# Side-chain replacements in a nanobody against a UVR domain-containing protein

A glutamate sits among the hydrophobic residues and lysines of a helical site on the target, a UVR domain-containing protein from Verrucomicrobiota. The binder is a nanobody (VHH) that faces this site. All structures and outcomes come from comparing predicted complexes, not from measurement.

Target sequence: MKSAYELAMERLQKGSPSVVLTAEQKAQLAEVDSSFNAKIAERKIFLSDQIKKAAASGKFDEVESLEKQLAADVRRLEEDCENKKENLRASWSTEN

Starting nanobody: QVQLQESGGGLVQAGGSLRLSCAASGRTSSLLRMGWFRQAPGTEREFVAAINLLVAVTYYADSVKGRFTISIDKAKNTVYLQMNSLKPEDTAVYYCAARTEFGSIYDYDYWGQGTQVTVSS

Predicted structure:
Amino acid sequence: MKSAYELAMERLQKGSPSVVLTAEQKAQLAEVDSSFNAKIAERKIFLSDQIKKAAASGKFDEVESLEKQLAADVRRLEEDCENKKENLRASWSTEN
Amino acid sequence: QVQLQESGGGLVQAGGSLRLSCAASGRTSSLLRMGWFRQAPGTEREFVAAINLLVAVTYYADSVKGRFTISIDKAKNTVYLQMNSLKPEDTAVYYCAARTEFGSIYDYDYWGQGTQVTVSS
């Protein structure tokens, strides 16, 4: 059974405040998500084409490098997205 | 902390088909790649096929190209190996494998217990 402290920390780790967000605040967060999802999709399309060509040519050391690049780029974009959303949430607190 | 469970192995006549399944459970959201290896008695474990989970690109050993197809059902976290035109030399224990980190296409972090495939002539 999880303690009240553990439940509160899980909510904070998910980055989802309670139901107090306004419709405008939800829309701003969704715009950030949409922007970064588009960047991630563009990166996936570009790198998947290169990975497919290298795999078809049997160049598996090149496949390894490209897969590492893809995963690193996606991870960085996801981190940037979360950081931008956190900065956005922080800006709402300072306007009070 | 990923667990892998293979199913679908069995006995089949040469020229036949068989479909293997590998269900992943646990902390599956960070999986990068899943694949299949096989090992016959007295031999080294051999790469068969893999799929990149970020972009769905597939990789095959030369010995199975054109006969085997790997696919993924992301909703079920399950990878399949459709094996057609089976030959006696395809007889082996087939292992599912999964990876969460960068590295060689041949290196994997998690392994299933294996499922026996036997192809009779």
């Amino acid at each position: 059974m999880k303690s009240a402290y553990e439940l509160a920390m899980e909510r904070l780790q998910k980055g989802s405040p309670s139901v107090v967000l306004t419709a405008e605040q939800k829309a701003q967060l969704a715009e950030v998500d949409s922007s970064f999802n588009a960047k991630i999709a563009e990166r996936k399309i570009f790198l998947s084409d290169q990975i497919k060509k290298a795999a078809a040519s049997g160049k598996f050391d090149e496949v390894e490098s490209l897969e590492k690049q893809l995963a690193a780029d996606v991870r960085r974009l996801e981190e940037d997205c979360e950081n931008k959303k956190e900065n956005l949430r922080a800006s709402w607190s300072t306007e009070n | 902390q990923v667990q892998l469970q293979e199913s679908g192995g069995g006995l089949v006549q040469a020229g036949g088909s068989l479909r293997l399944s590998c269900a992943a459970s646990g902390r599956t959201s960070s999986l990068l790649r899943m694949g299949w290896f096989r090992q016959a008695p007295g031999t080294e474990r051999e790469f068969v096929a893999a799929i990149n989970l970020l972009v769905a690109v597939t990789y095959y050993a030369d010995s199975v190209k054109g006969r085997f197809t790997i696919s993924i059902d992301k909703a079920k976290n399950t990878v399949y190996l459709q094996m057609n035109s089976l030959k006696p030399e395809d007889t082996a224990v087939y292992y599912c494998a999964a990876r969460t980190e960068f590295g060689s296409i041949y290196d994997y972090d998690y392994w299933g217990q294996g499922t026996q495939v036997t192809v009779s002539s």

Numbering is sequential along each chain and follows no antibody scheme. The glutamate is target E67, which forms a salt bridge with binder R33 in CDR1 and hydrogen bonds with binder N52 and Y59 in CDR2. Binder L54, V55, V57 and Y59 lie along the helices, while F102 and I105 reach them from CDR3. Each round makes replacements in the nanobody and compares the result with the parent sequence, the best design up to that point.

## Round 1: I105L

When I105L is applied, contact with the target should strengthen. Both side chains rest against target F60, so the CDR3 position keeps its hydrophobic partner. Leucine branches farther from the backbone and may fit the ring more comfortably. I105L enters the parent sequence.

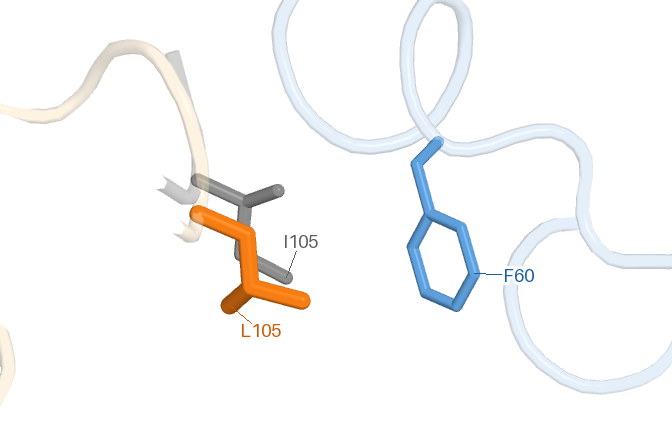
I105L beside target F60, with the old side chain in gray, the new one in orange and target residues in blue. Only one of the repeated predictions is pictured each time, with dashes for its possible hydrogen bonds; the text counts only contacts that most of the models share.

## Round 2: Y106D

Y106D is predicted to weaken binding sharply. Binder Y106 in CDR3 has no persistent target contact, yet the aspartate variant cannot be placed reliably. The ring may support the loop's shape, a role that a short, charged side chain would fill poorly. The tyrosine stays.

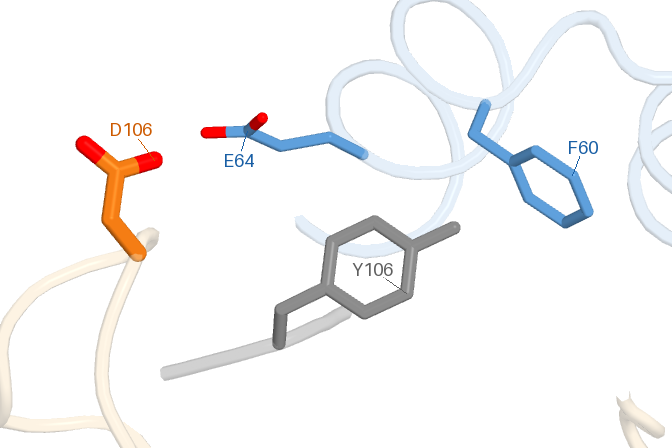
Y106D laid onto the earlier design's pose, with target F60 and E64.

## Round 3: N52G + V57L

For N52G + V57L, modelled binding deteriorates severely. In the parent sequence, binder N52 hydrogen-bonds to target E67, and binder V57 meets target S48, I51 and K52. The variant has no dependable binding position. Glycine removes the amide and leucine could crowd the helix, but their effects cannot be separated. Neither is kept.

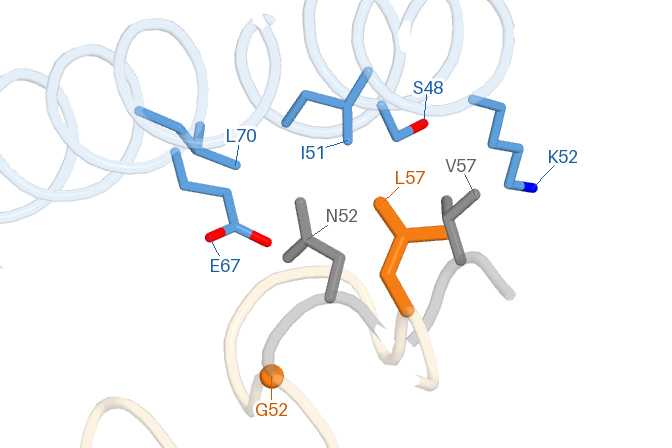
N52G + V57L with target S48, I51, K52, E67 and L70.

## Round 4: V55I

With V55I, contact with the target should persist essentially unchanged. Valine and isoleucine at this CDR2 position both touch target K44, S48 and L70. The extra carbon appears to be tolerated without finding a new partner, and valine remains.

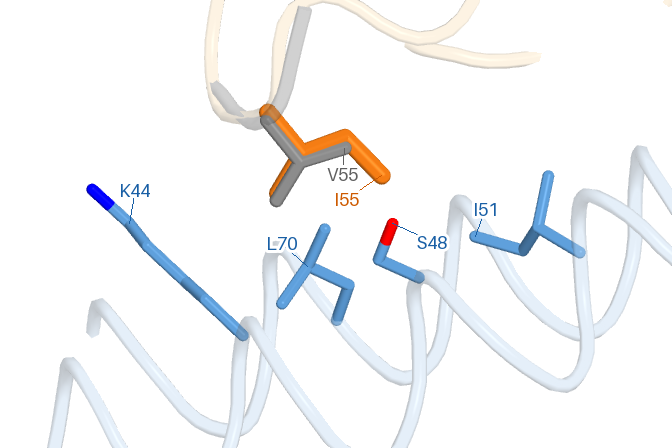
V55I with target K44, S48, I51 and L70.

## Round 5: N52T

N52T greatly weakens predicted binding. The asparagine donates a hydrogen bond to target E67, whereas the threonine variant yields no trustworthy complex. Threonine can also donate, but its shorter, branched side chain may not reach the carboxylate. N52 is retained.

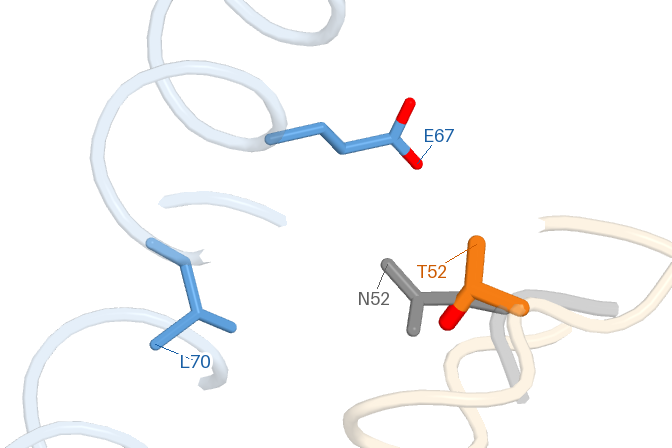
N52T with target E67 and L70.

## Round 6: V57Q + F102N

Under V57Q + F102N, expected binding falls steeply. Binder V57 lies against target S48, I51 and K52, and binder F102 against target E67 and A71. With amides at both positions, the nanobody's placement becomes uncertain. Loss of nonpolar surface is a plausible cause, though either replacement could be responsible. Both are discarded.

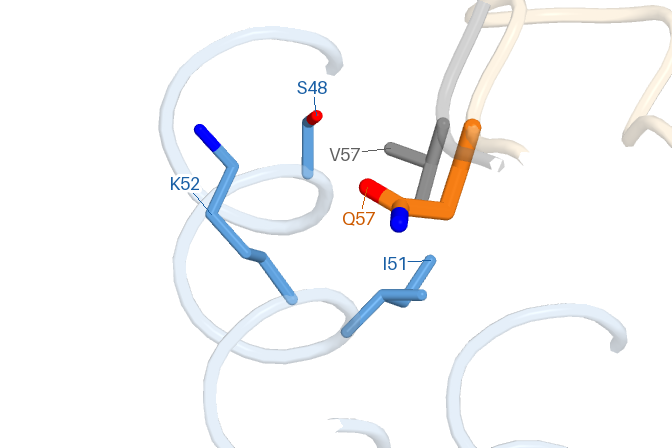
V57Q with target S48, I51 and K52.

## Round 7: L54M

When L54M is applied, the interface should tighten. In the parent sequence, this CDR2 leucine touches target L70, and methionine extends the contact to A71. A longer, flexible side chain may follow this hydrophobic surface better, although leucine also reaches A71 in the starting design. L54M joins I105L in the parent sequence.

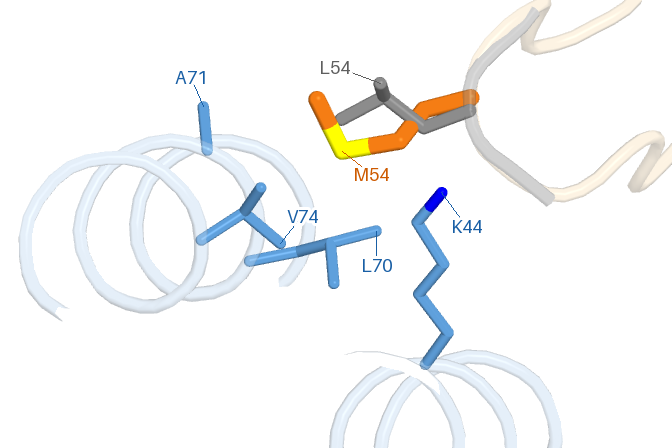
L54M with target K44, L70, A71 and V74.

## Round 8: Y106T

Y106T is predicted to weaken binding substantially. Binder Y106 only grazes target F60, but the threonine variant lacks a well-defined position on the target. Since a neutral replacement fares as poorly as aspartate, loss of the ring is a likelier explanation than charge. Y106 stays.

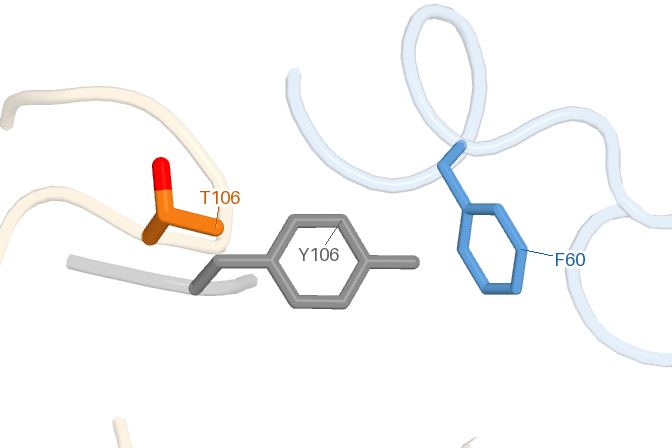
Y106T beside target F60.

## Round 9: V55I

For V55I, now alongside M54, modelled binding holds steady. Isoleucine again keeps the valine's contacts with target K44, S48 and L70. Binder M54 loses touch with target A71, and binder V57 with target S48, at no evident net cost. The parent sequence keeps valine.

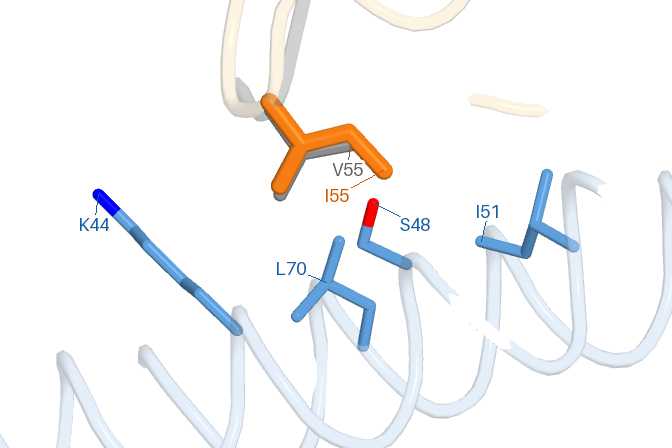
V55I with target K44, S48, I51 and L70.

## Round 10: F102H + S104R

With F102H + S104R, contact with the target should weaken drastically. In CDR3, F102 covers target E67 and A71, while S104 just brushes target E64. No reliable arrangement emerges for the variant. Histidine is more polar than phenylalanine, and arginine may be too bulky despite the nearby acid, so either could account for the loss. Neither is adopted.

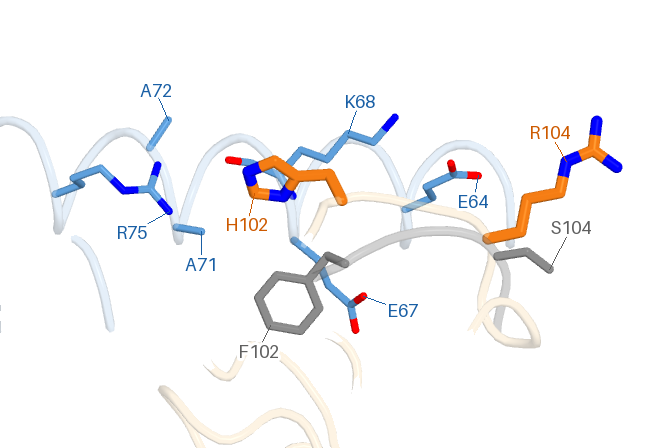
F102H + S104R with target E64, E67, K68, A71, A72 and R75.

## Round 11: L31I

L31I weakens predicted binding. Neither side chain at this CDR1 position contacts the target consistently, so the contacts do not explain the result. An effect on loop shape is possible. Leucine remains.

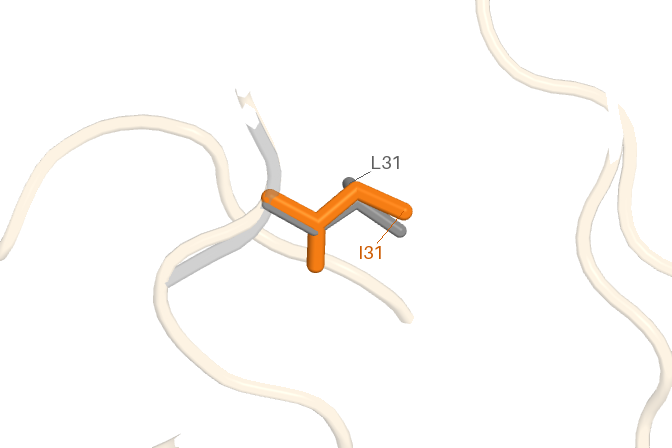
L31I, with no target residue close enough to be drawn.

## Round 12: G103E + S104T

For G103E + S104T, computed binding deteriorates sharply. Binder G103 skims target E64 and K68, binder S104 skims E64, and the variant cannot be positioned with confidence. Glutamate could be repelled by E64, or larger side chains could disturb a turn that relies on small ones. The pair is dropped without showing which replacement matters more.

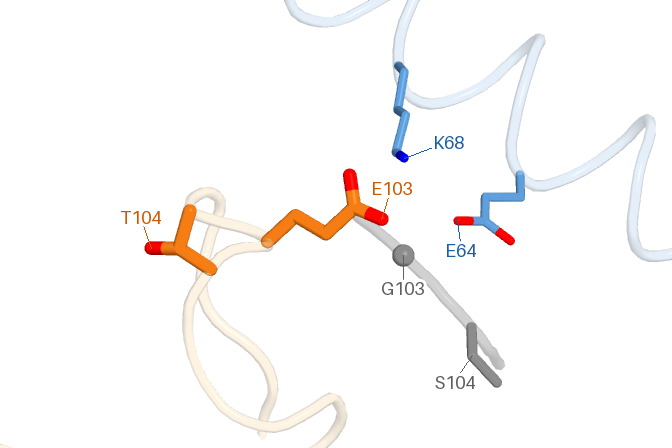
G103E + S104T laid onto the earlier design's pose, with target E64 and K68.

## Round 13: R33Y

When R33Y is applied, binding should weaken greatly. Tyrosine lies against target E67 and hydrogen-bonds to it, but the arginine's salt bridge is gone. Binder Y59 also loses its hydrogen bond to E67 and its contacts with target I51 and V63, while binder F102 gains target K68. The arginine thus appears both to balance the acid's charge and to help keep Y59 seated. R33 is retained.

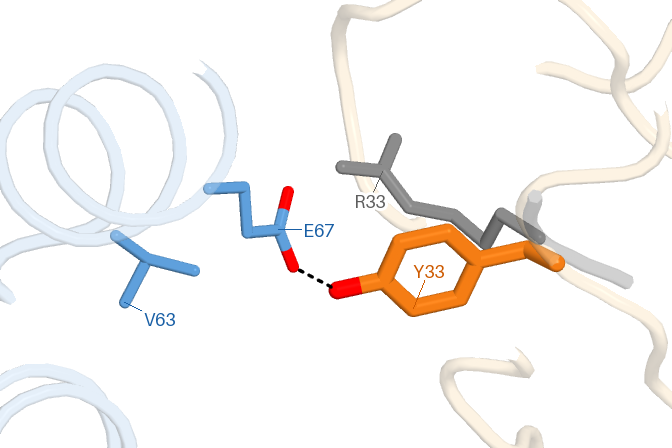
R33Y with target V63 and E67.

## Round 14: M54L + A56G

M54L + A56G is expected to weaken binding. Leucine meets target L70 and A71 just as methionine does, and binder position 56 has no lasting target contact in either form. The contacts therefore offer no explanation. Undoing L54M probably contributes, given round 7, and glycine may also loosen CDR2. Neither replacement is carried forward.

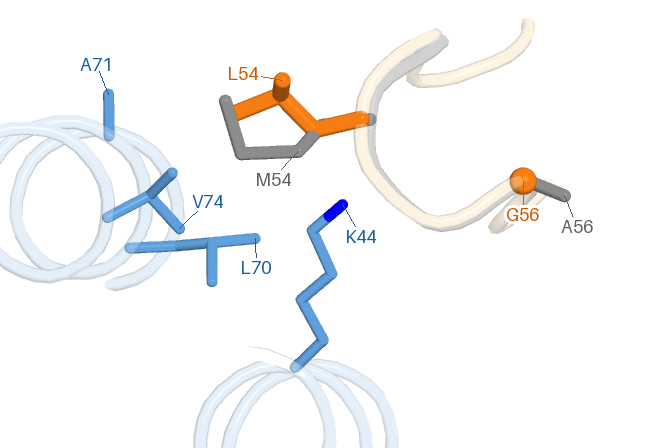
M54L + A56G with target K44, L70, A71 and V74.

## Round 15: V57Y

With V57Y, modelled binding deteriorates severely. The valine fits against target S48, I51 and K52, whereas the tyrosine variant has no credible placement. Limited room would explain this and agrees with the leucine and glutamine variants, although those carry second replacements. V57 stays.

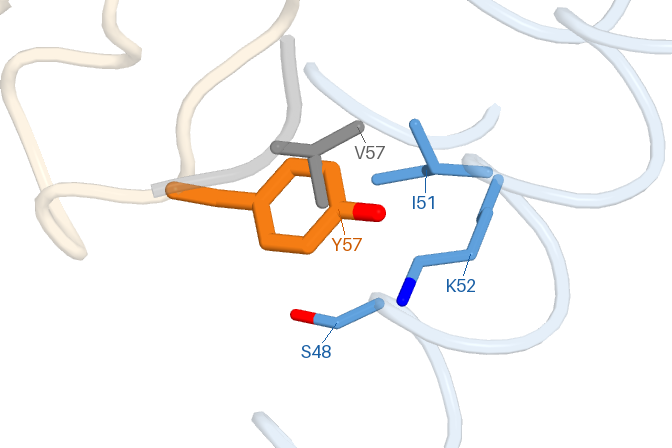
V57Y with target S48, I51 and K52.

## Round 16: A56D + R99T

When A56D + R99T is applied, binding should strengthen. Neither position 56 in CDR2 nor position 99 in CDR3 holds a regular target contact before or after, so direct contacts do not account for the gain. Both replacements make the nanobody more negative, which might suit the site's lysines, or they may alter loop shape. Both enter the parent sequence, and neither can be credited alone.

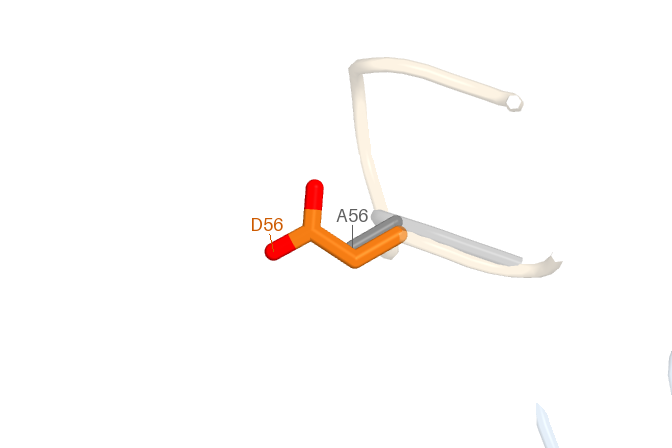
A56D, with no target residue close enough to be drawn.

## Round 17: F102W

F102W is predicted to weaken binding by a wide margin. Phenylalanine spans target E67, K68 and A71, while tryptophan keeps E67 and A71 but loses K68. Binder M54 also shifts its contact from target V74 to K44. The larger ring seems to alter how the nanobody sits on the helices. F102 remains.

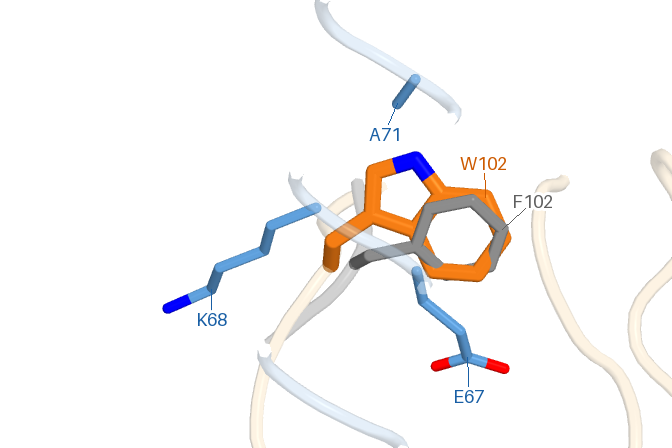
F102W with target E67, K68 and A71.

## Final design

The best design carries L54M + A56D + R99T + I105L. Its predicted binding is far better than that of the starting nanobody, and the modelled interface is moderately confident.

Final nanobody: QVQLQESGGGLVQAGGSLRLSCAASGRTSSLLRMGWFRQAPGTEREFVAAINLMVDVTYYADSVKGRFTISIDKAKNTVYLQMNSLKPEDTAVYYCAATTEFGSLYDYDYWGQGTQVTVSS

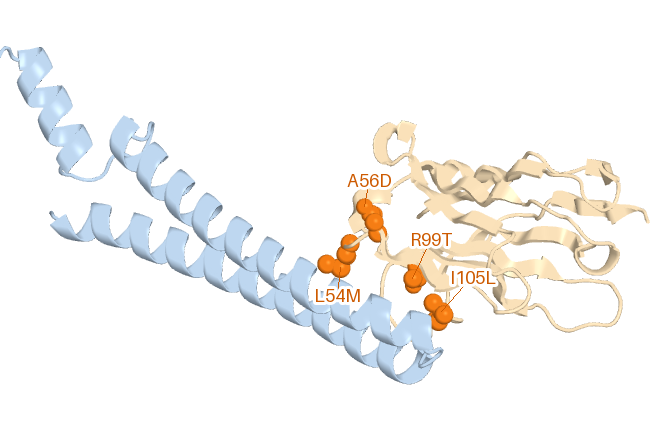
The whole final complex, with the target in pale blue, the binder in pale orange and side chains that differ from the start as orange spheres.

## What the predictions favor

At target E67, the predictions favor a positive charge supported by hydrogen-bond donors, supplied by binder R33, N52 and Y59. Tyrosine is a poor substitute at 33, as is threonine at 52. Y59, which is never varied, also covers target I51, A55 and V63.

Around that acid, they favor hydrophobic side chains of well-matched size. Flexible binder M54 suits target L70, A71 and V74, and binder L105 suits target F60. Binder position 55 accepts valine or isoleucine against target K44, S48 and L70. Compact binder V57 fits target S48, I51 and K52, and binder F102 fits target E67, K68 and A71.

Away from the main contacts, the predictions favor keeping binder L31, G103, S104 and Y106 and adopting D56 and T99 together. They disfavor larger rings at binder positions 57 and 102 and small polar residues at 106. More tentatively, because the evidence comes from paired replacements, they also disfavor polar residues at 57 and 102 and added bulk at 103 and 104.